# Design review: a helical minibinder against a DUF695 protein

The surface covered by the starting binder combined a small hydrophobic patch, a loop with exposed backbone and a scattering of acidic side chains. It belonged to a DUF695 domain-containing protein from Bacteroidota, and the binder was a helical miniprotein of 73 residues.

Target sequence: MKYSFNIHKYLTPTGLKKERPIIDIDNSSQYGWYFYDEINNLSSDFDYVEEIVEKIEDVLSGKTDFYEGFGFELYMIECDREKAVVKNIFEDDKVEAIIPIQEVYELMRDWRDYLRDFYK

Starting binder: SRKDKLIRHFDRLVRRLDLETPGGIPPGLRRYFARARAYFESRPDTPELQAEILAVIAEVIAKAAAVRAALQQ

This is the structural model for those sequences.
């Protein structure tokens, strides 16, 4: 999985200039049509992004066998030591993708680190 | 259980909506979500209940999309 971090600059309806952190994920639709938006929208809840990273680390270290609390709006991602399964909860848990767990861990770790620096 | 997973997901989405909404979720809407949550917890885990939870999750998602659109992302 290839990704990079950026700052999106925008104007509010009242003309106030604002910035938000974004992640650009190369060919993100291979992981599900809404995957890009789902990962980006997590930026509003940094504490949850930290929780996700910690829970994936618990799976990787063998402290737990599964992590099923990784939820987006339309998708839930179910993690074990080998894989992350992206499921669409509105389409009878249709599997959108199966991603090696290390790739999802690195994505979320790096996103957490970028967000941490942004919100200092 | 799938009911418990969906309720936890609902809780996280409501929390995210609250964080994204300037001034937070209006009190009336907050009470509506709290009542919905209490109802879901009181009921047995059935496919029918899961569909009801998903319907309320869809309401939260729609309101979050409206908030983001109003802020011009």
């Amino acid at each position: 999985m290839k990704y990079s971090f950026n700052i999106h600059k925008y104007l509010t309806p009242t003309g106030l200039k604002k910035e938000r952190p974004i992640i650009d994920i190369d060919n993100s639709s291979q992981y599900g049509w809404y995957f890009y938006d789902e990962i980006n929208n997590l930026s509003s809840d940094f504490d949850y992004v930290e929780e996700i990273v910690e829970k994936i680390e618990d799976v990787l270290s063998g402290k737990t066998d599964f992590y099923e609390g990784f939820g987006f709006e339309l998708y839930m991602i179910e993690c074990d030591r080998e894989k992350a399964v992206v499921k669409n909860i509105f389409e009878d848990d249709k599997v959108e993708a199966i991603i090696p767990i290390q790739e999802v861990y690195e994505l979320m770790r790096d996103w957490r680190d970028y967000l941490r620096d942004f919100y200092k | 259980s799938r009911k418990d997973k969906l309720i936890r997901h609902f809780d996280r989405l409501v929390r995210r909506l609250d964080l994204e909404t300037p001034g937070g979720i209006p009190p009336g809407l907050r009470r509506y979500f709290a009542r919905a949550r209490a109802y879901f917890e009181s009921r047995p885990d059935t496919p029918e209940l899961q569909a009801e939870i998903l319907a309320v999750i869809a309401e939260v998602i729609a309101k979050a999309a409206a908030v983001r659109a109003a802020l011009q992302q």

All structures and binding outcomes here came from computational prediction, and none was measured in an experiment.

Binder helix 1 placed H9 against the target loop G71–E73, while its R2, K5 and R15 formed salt bridges with target carboxylates. Helix 3 gathered L54, I57, A58 and I61 around target F90, and its R68 reached target N41 and E73. Each round made one swap in the baseline, the best design up to that point.

## Round 1: L54→G

L54→G, in binder helix 3, was predicted to be severely damaging and was discarded. The leucine had rested against target I89 and F90, and with glycine the binder could not be placed reliably on the target. Glycine offers no side chain to bury and tends to destabilize helices, so both effects may have contributed.

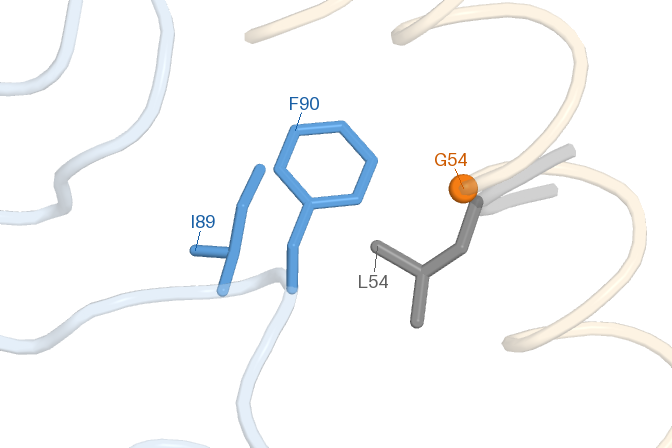
L54→G is shown beside target I89 and F90, with the old side chain in gray, the new residue in orange and the target's residues in blue. The close-ups each come from a single predicted structure, whose polar contacts are dashed; the text follows the consensus of the predictions, so the two can differ.

## Round 2: I61→R

I61→R, two turns further along helix 3, ranked far lower, leaving the baseline unchanged. The isoleucine had lain against target E73 and F90, whereas the arginine variant gave no trustworthy binding arrangement. Although arginine could in principle pair with E73, a long, charged side chain probably fitted poorly in this hydrophobic cluster.

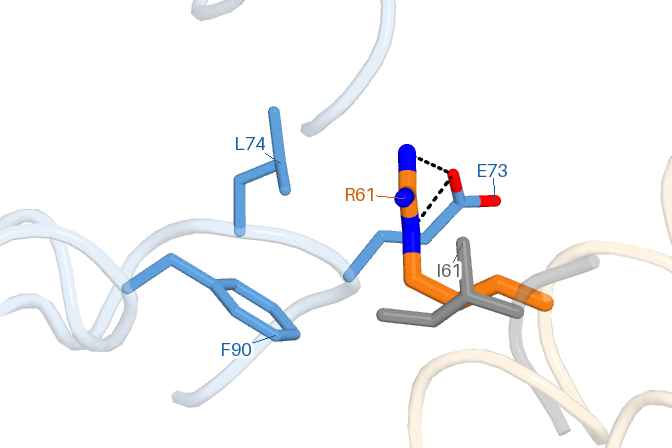
I61→R is shown with target E73, L74 and F90.

## Round 3: R16→S

R16→S, in helix 1, was predicted to strengthen binding and became the baseline. The arginine had only grazed target N41, L42, S44, F72 and E73. Serine made no stable contact, and binder E20 lost its hydrogen bond to target S44. The contacts did not explain the gain, though they suggested that the arginine had contributed little.

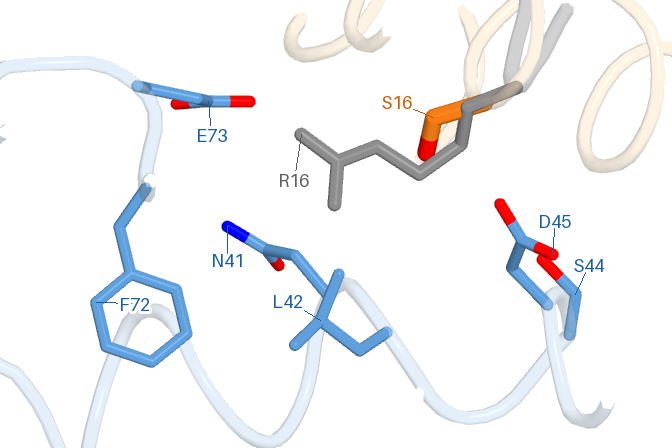
R16→S is shown among target N41, L42, S44, D45, F72 and E73.

## Round 4: L54→H

Predicted affinity decreased sharply with L54→H, so leucine stayed. Histidine still lay against target I89 and F90 and even added a hydrogen bond to the I89 backbone. That bond apparently could not repay the cost of putting a polar ring on a hydrophobic patch. Together with the glycine result, this pointed to a need for nonpolar bulk here.

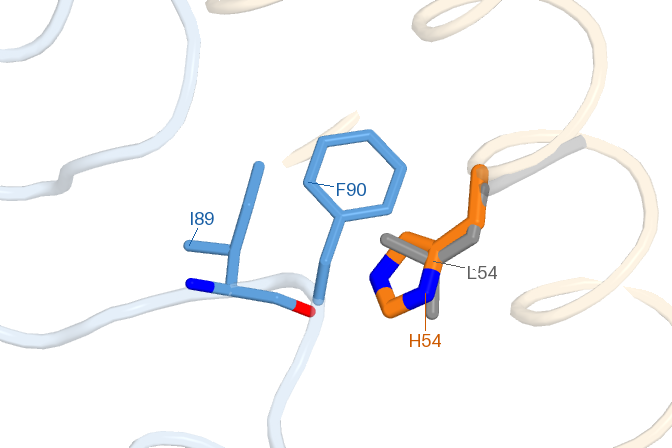
L54→H is shown next to target I89 and F90.

## Round 5: Q72→Y

Q72→Y, in the binder's tail after helix 3, ranked higher and was carried forward with S16. Glutamine had merely brushed target H8, Y10 and L11, but tyrosine settled against target Y10 and R20. Its flat ring suits both an aromatic neighbour and an arginine, and plausibly extended the interface.

Helix 1 also adjusted. Binder R12 gained hydrogen bonds to the backbone of target G71 and F72, and binder S16 gained one to target D45, while binder H9 lost its packing against F72.

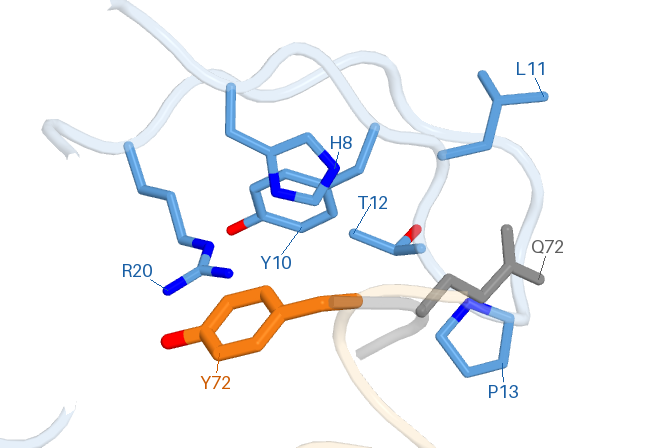
Q72→Y is shown with target H8, Y10, L11, T12, P13 and R20.

## Round 6: K5→F

K5→F, early in helix 1, was predicted to weaken binding and was dropped. Lysine had formed salt bridges with target E68 and E78 while leaning on M76. Phenylalanine kept only the M76 contact, and binder H9 lost its packing against target M76 and I89. This acidic spot seemed to need positive charge more than extra hydrophobic surface.

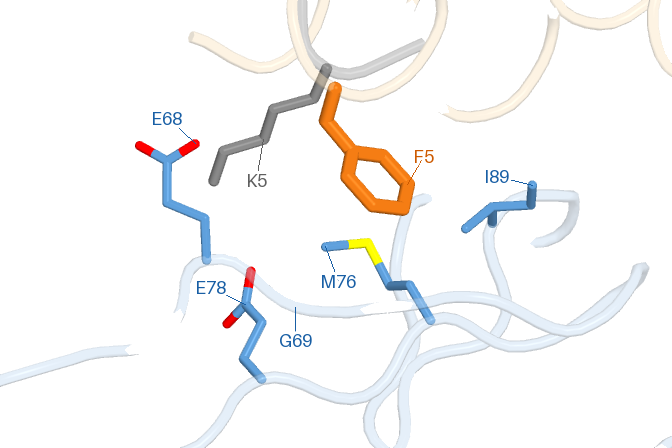
K5→F is shown near target E68, G69, M76, E78 and I89.

## Round 7: L13→G

L13→G, in the middle of helix 1, was predicted to be tolerated but did not displace the baseline. The leucine's contact with target E73 disappeared, and binder R12 lost its hydrogen bonds to target Y48, G71 and F72. In exchange, binder R12 and R15 gained salt bridges to target E51 and D47, respectively, and binder H9 regained its packing with F72. These changes may have offset one another.

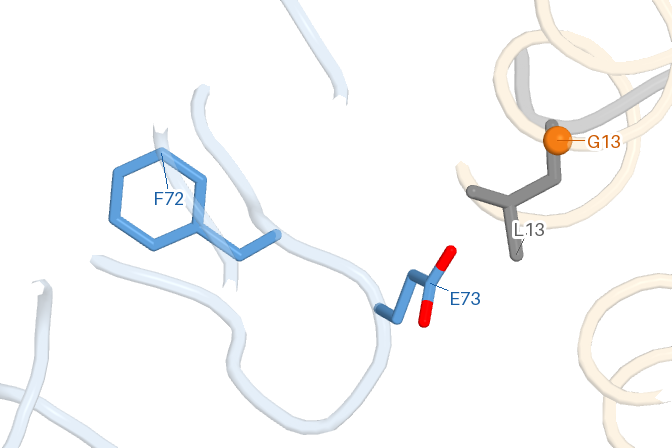
L13→G is shown beside target F72 and E73.

## Round 8: R68→F

R68→F, late in helix 3, ranked far lower and was rejected. Arginine had lain against target N41, hydrogen-bonded to it and formed a salt bridge with target E73. Phenylalanine, lacking both charge and side-chain donors, held no lasting contact.

The disturbance reached helix 1. Binder K5 traded its salt bridge with target E68 for simple packing, and binder H9 lost its G71 contact and its bond to the F72 backbone, although binder R12 gained packing on F72. R68 therefore seemed to help position the whole binder.

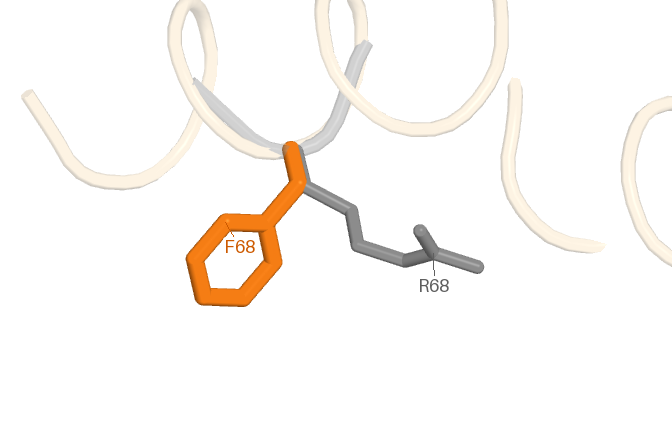
R68→F is shown with the old binder laid onto the new pose and no target residue near enough to draw.

## Round 9: S16→R

S16→R restored the original helix 1 residue and left predicted affinity about the same, so serine remained. Serine's hydrogen bond to target D45 gave way to arginine contacts with target L42 and the G71 backbone, while binder R12 lost its bonds to G71 and F72. The two arginines may have competed for that loop. Serine's earlier advantage evidently depended on context, as it was not seen with binder Y72 present.

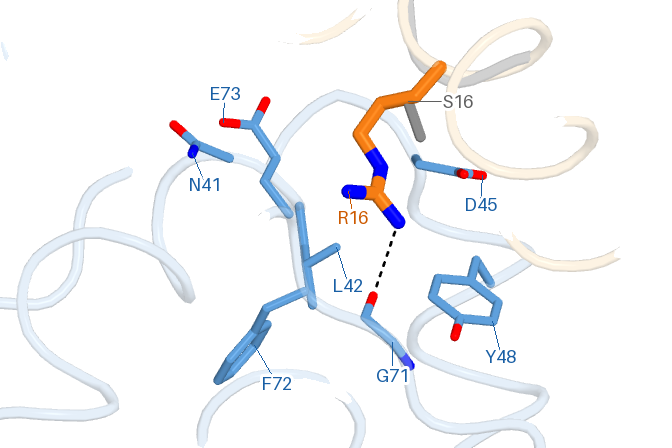
S16→R is shown among target N41, L42, D45, Y48, G71, F72 and E73.

## Round 10: Y72→R

Y72→R, in the binder's tail, was predicted to be damaging and was not kept. The ring's contacts with target Y10 and R20 vanished, and the new positive charge sat close to R20. Binder S16 also lost its bond to target D45. Lost packing was a likely cause, perhaps compounded by charge repulsion.

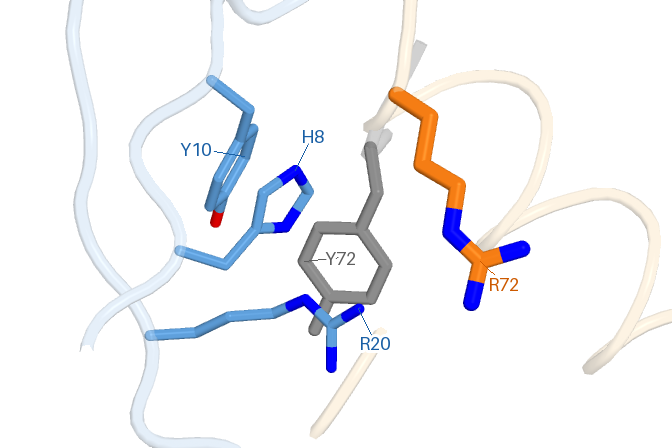
Y72→R is shown with target H8, Y10 and R20.

## Round 11: Y72→E

Y72→E ranked lower, and tyrosine stayed in the baseline. Glutamate formed a salt bridge with target R20 but gave up the packing against Y10 and R20, and the bond from binder S16 to target D45 was again lost. Since glutamine, arginine and glutamate all trailed tyrosine, the site appeared to favor a broad ring even over a complementary charge.

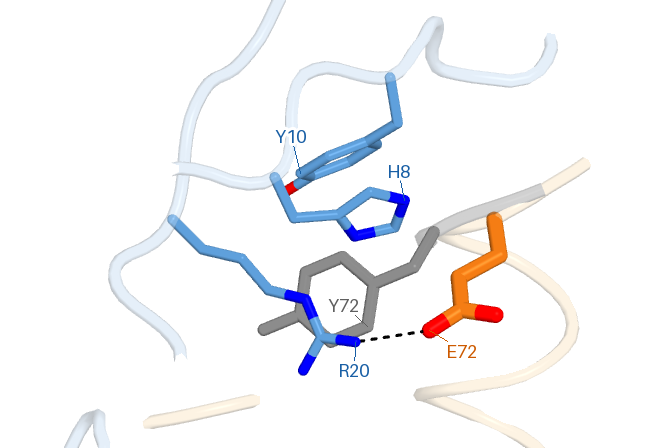
Y72→E is shown with target H8, Y10 and R20.

## Round 12: E20→D

E20→D, at the end of helix 1, ranked level with the baseline and was not adopted. Glutamate had scarcely reached target S44, whereas the shorter aspartate hydrogen-bonded to it. Binder R12 gained packing against target G71, but binder R8 lost its salt bridge to target E68 and binder S16 its bond to D45. The gains and losses apparently balanced.

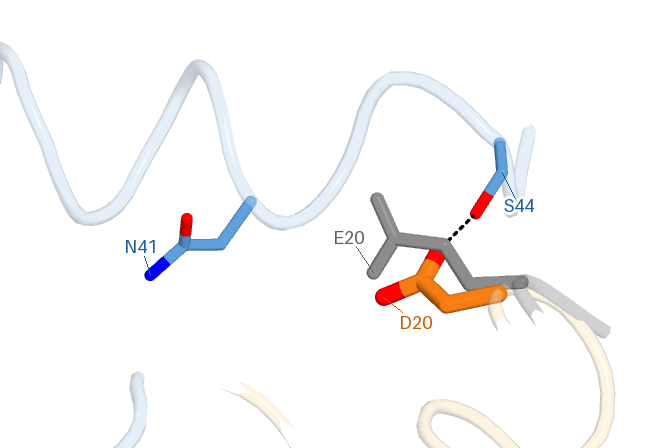
E20→D is shown near target N41 and S44.

## Round 13: R68→H

Predicted affinity decreased with R68→H, and arginine was retained in helix 3. Histidine only skimmed target N41, losing the hydrogen bond to it and the salt bridge to target E73. Elsewhere, binder E20 came to rest on target S44 and binder S16 let go of D45. Although polar, histidine is shorter than arginine and mostly neutral, which probably kept it from linking N41 and E73.

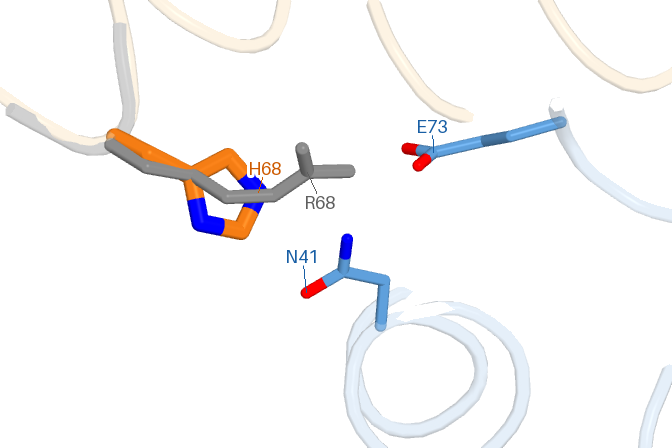
R68→H is shown beside target N41 and E73.

## Round 14: L13→I

L13→I, in helix 1, was predicted to be neutral, and leucine stayed. Isoleucine touched target E73 as leucine had. Packing against target G71 passed from binder H9 to R12, and binder S16 lost its bond to target D45. With glycine also tolerated, position 13 seemed to depend little on side-chain shape.

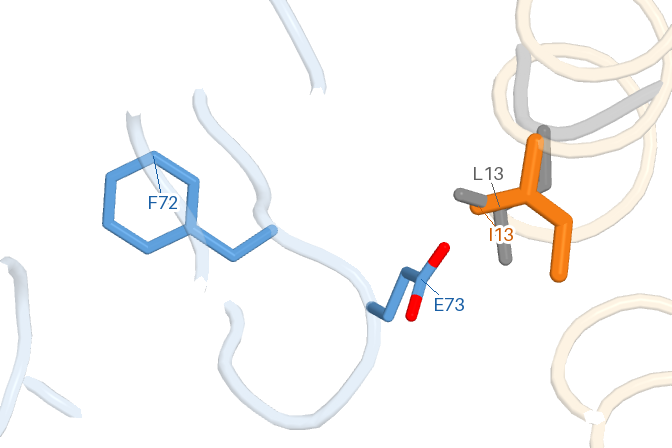
L13→I is shown next to target F72 and E73.

## Round 15: E41→K

E41→K, in binder helix 2, was predicted to be advantageous and entered the baseline. Neither residue made a persistent contact with the target, so direct interactions did not account for the gain. A more positive binder might have suited the acidic surface at long range, but this remained conjecture.

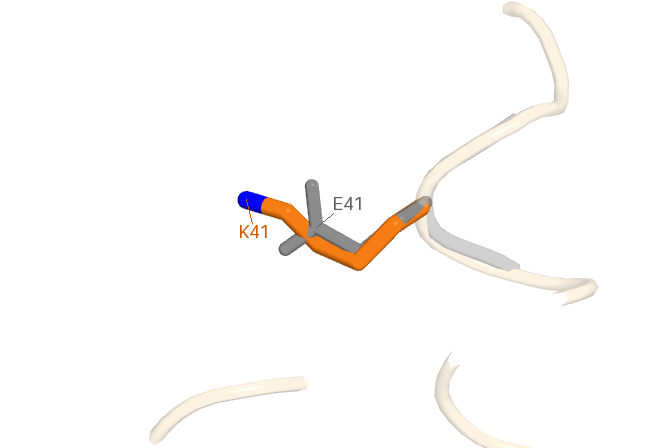
E41→K is shown with no target residue close enough to draw.

## Round 16: R68→H

R68→H, now made alongside binder K41, was predicted to weaken binding greatly and was discarded. Arginine's links to target N41 and E73 were lost, and histidine found no stable partner. Binder K5 gained packing against target E68, but binder H9 lost its bond to the target F72 backbone. That bond had also broken with R68→F, hinting that the larger penalties involved a disturbance of helix 1.

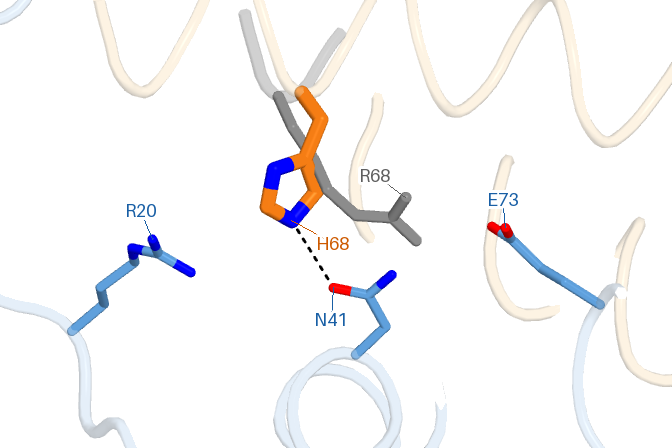
R68→H is shown with target R20, N41 and E73.

## The best design and what the target favored

The best design carried R16→S/E41→K/Q72→Y. It ranked far higher than the starting binder, and its interface was predicted with confidence.

Final binder: SRKDKLIRHFDRLVRSLDLETPGGIPPGLRRYFARARAYFKSRPDTPELQAEILAVIAEVIAKAAAVRAALYQ

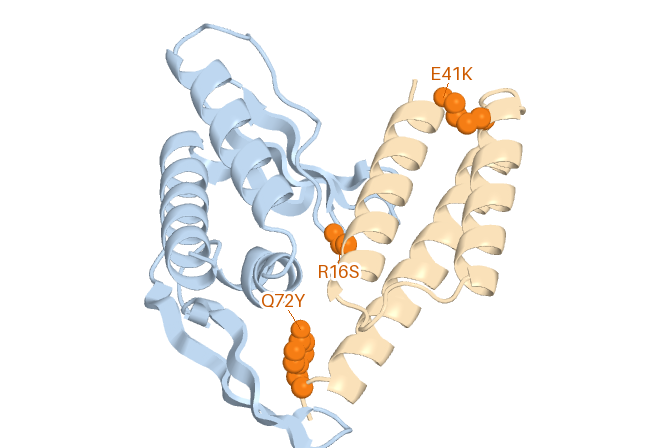
The whole final complex is shown with the target in pale blue, the binder in pale orange and the side chains changed from the start as orange spheres.

On helix 1, the predictions favored a positive side chain at binder position 5, facing target E68. Binder R2, R8 and R15 also paired with target acids, while H9 and R12 bonded to the backbone of the target's G71–E73 loop, though none of these was varied. Positions 13, 16 and 20 were more forgiving. Away from the interface, lysine was preferred to glutamate at binder position 41.

The strongest predicted demands fell on helix 3: aliphatic side chains at binder positions 54 and 61 over the target's I89–F90 patch, and a long, positive hydrogen-bond donor at 68 to span target N41 and E73. In the tail, tyrosine at 72 was favored against target Y10 and R20. The predictions argued against glycine at 54, polar side chains at 54 or 61, rings in place of the charges at 5 and 68, and charges in place of the ring at 72, even when a swap added a hydrogen bond or salt bridge.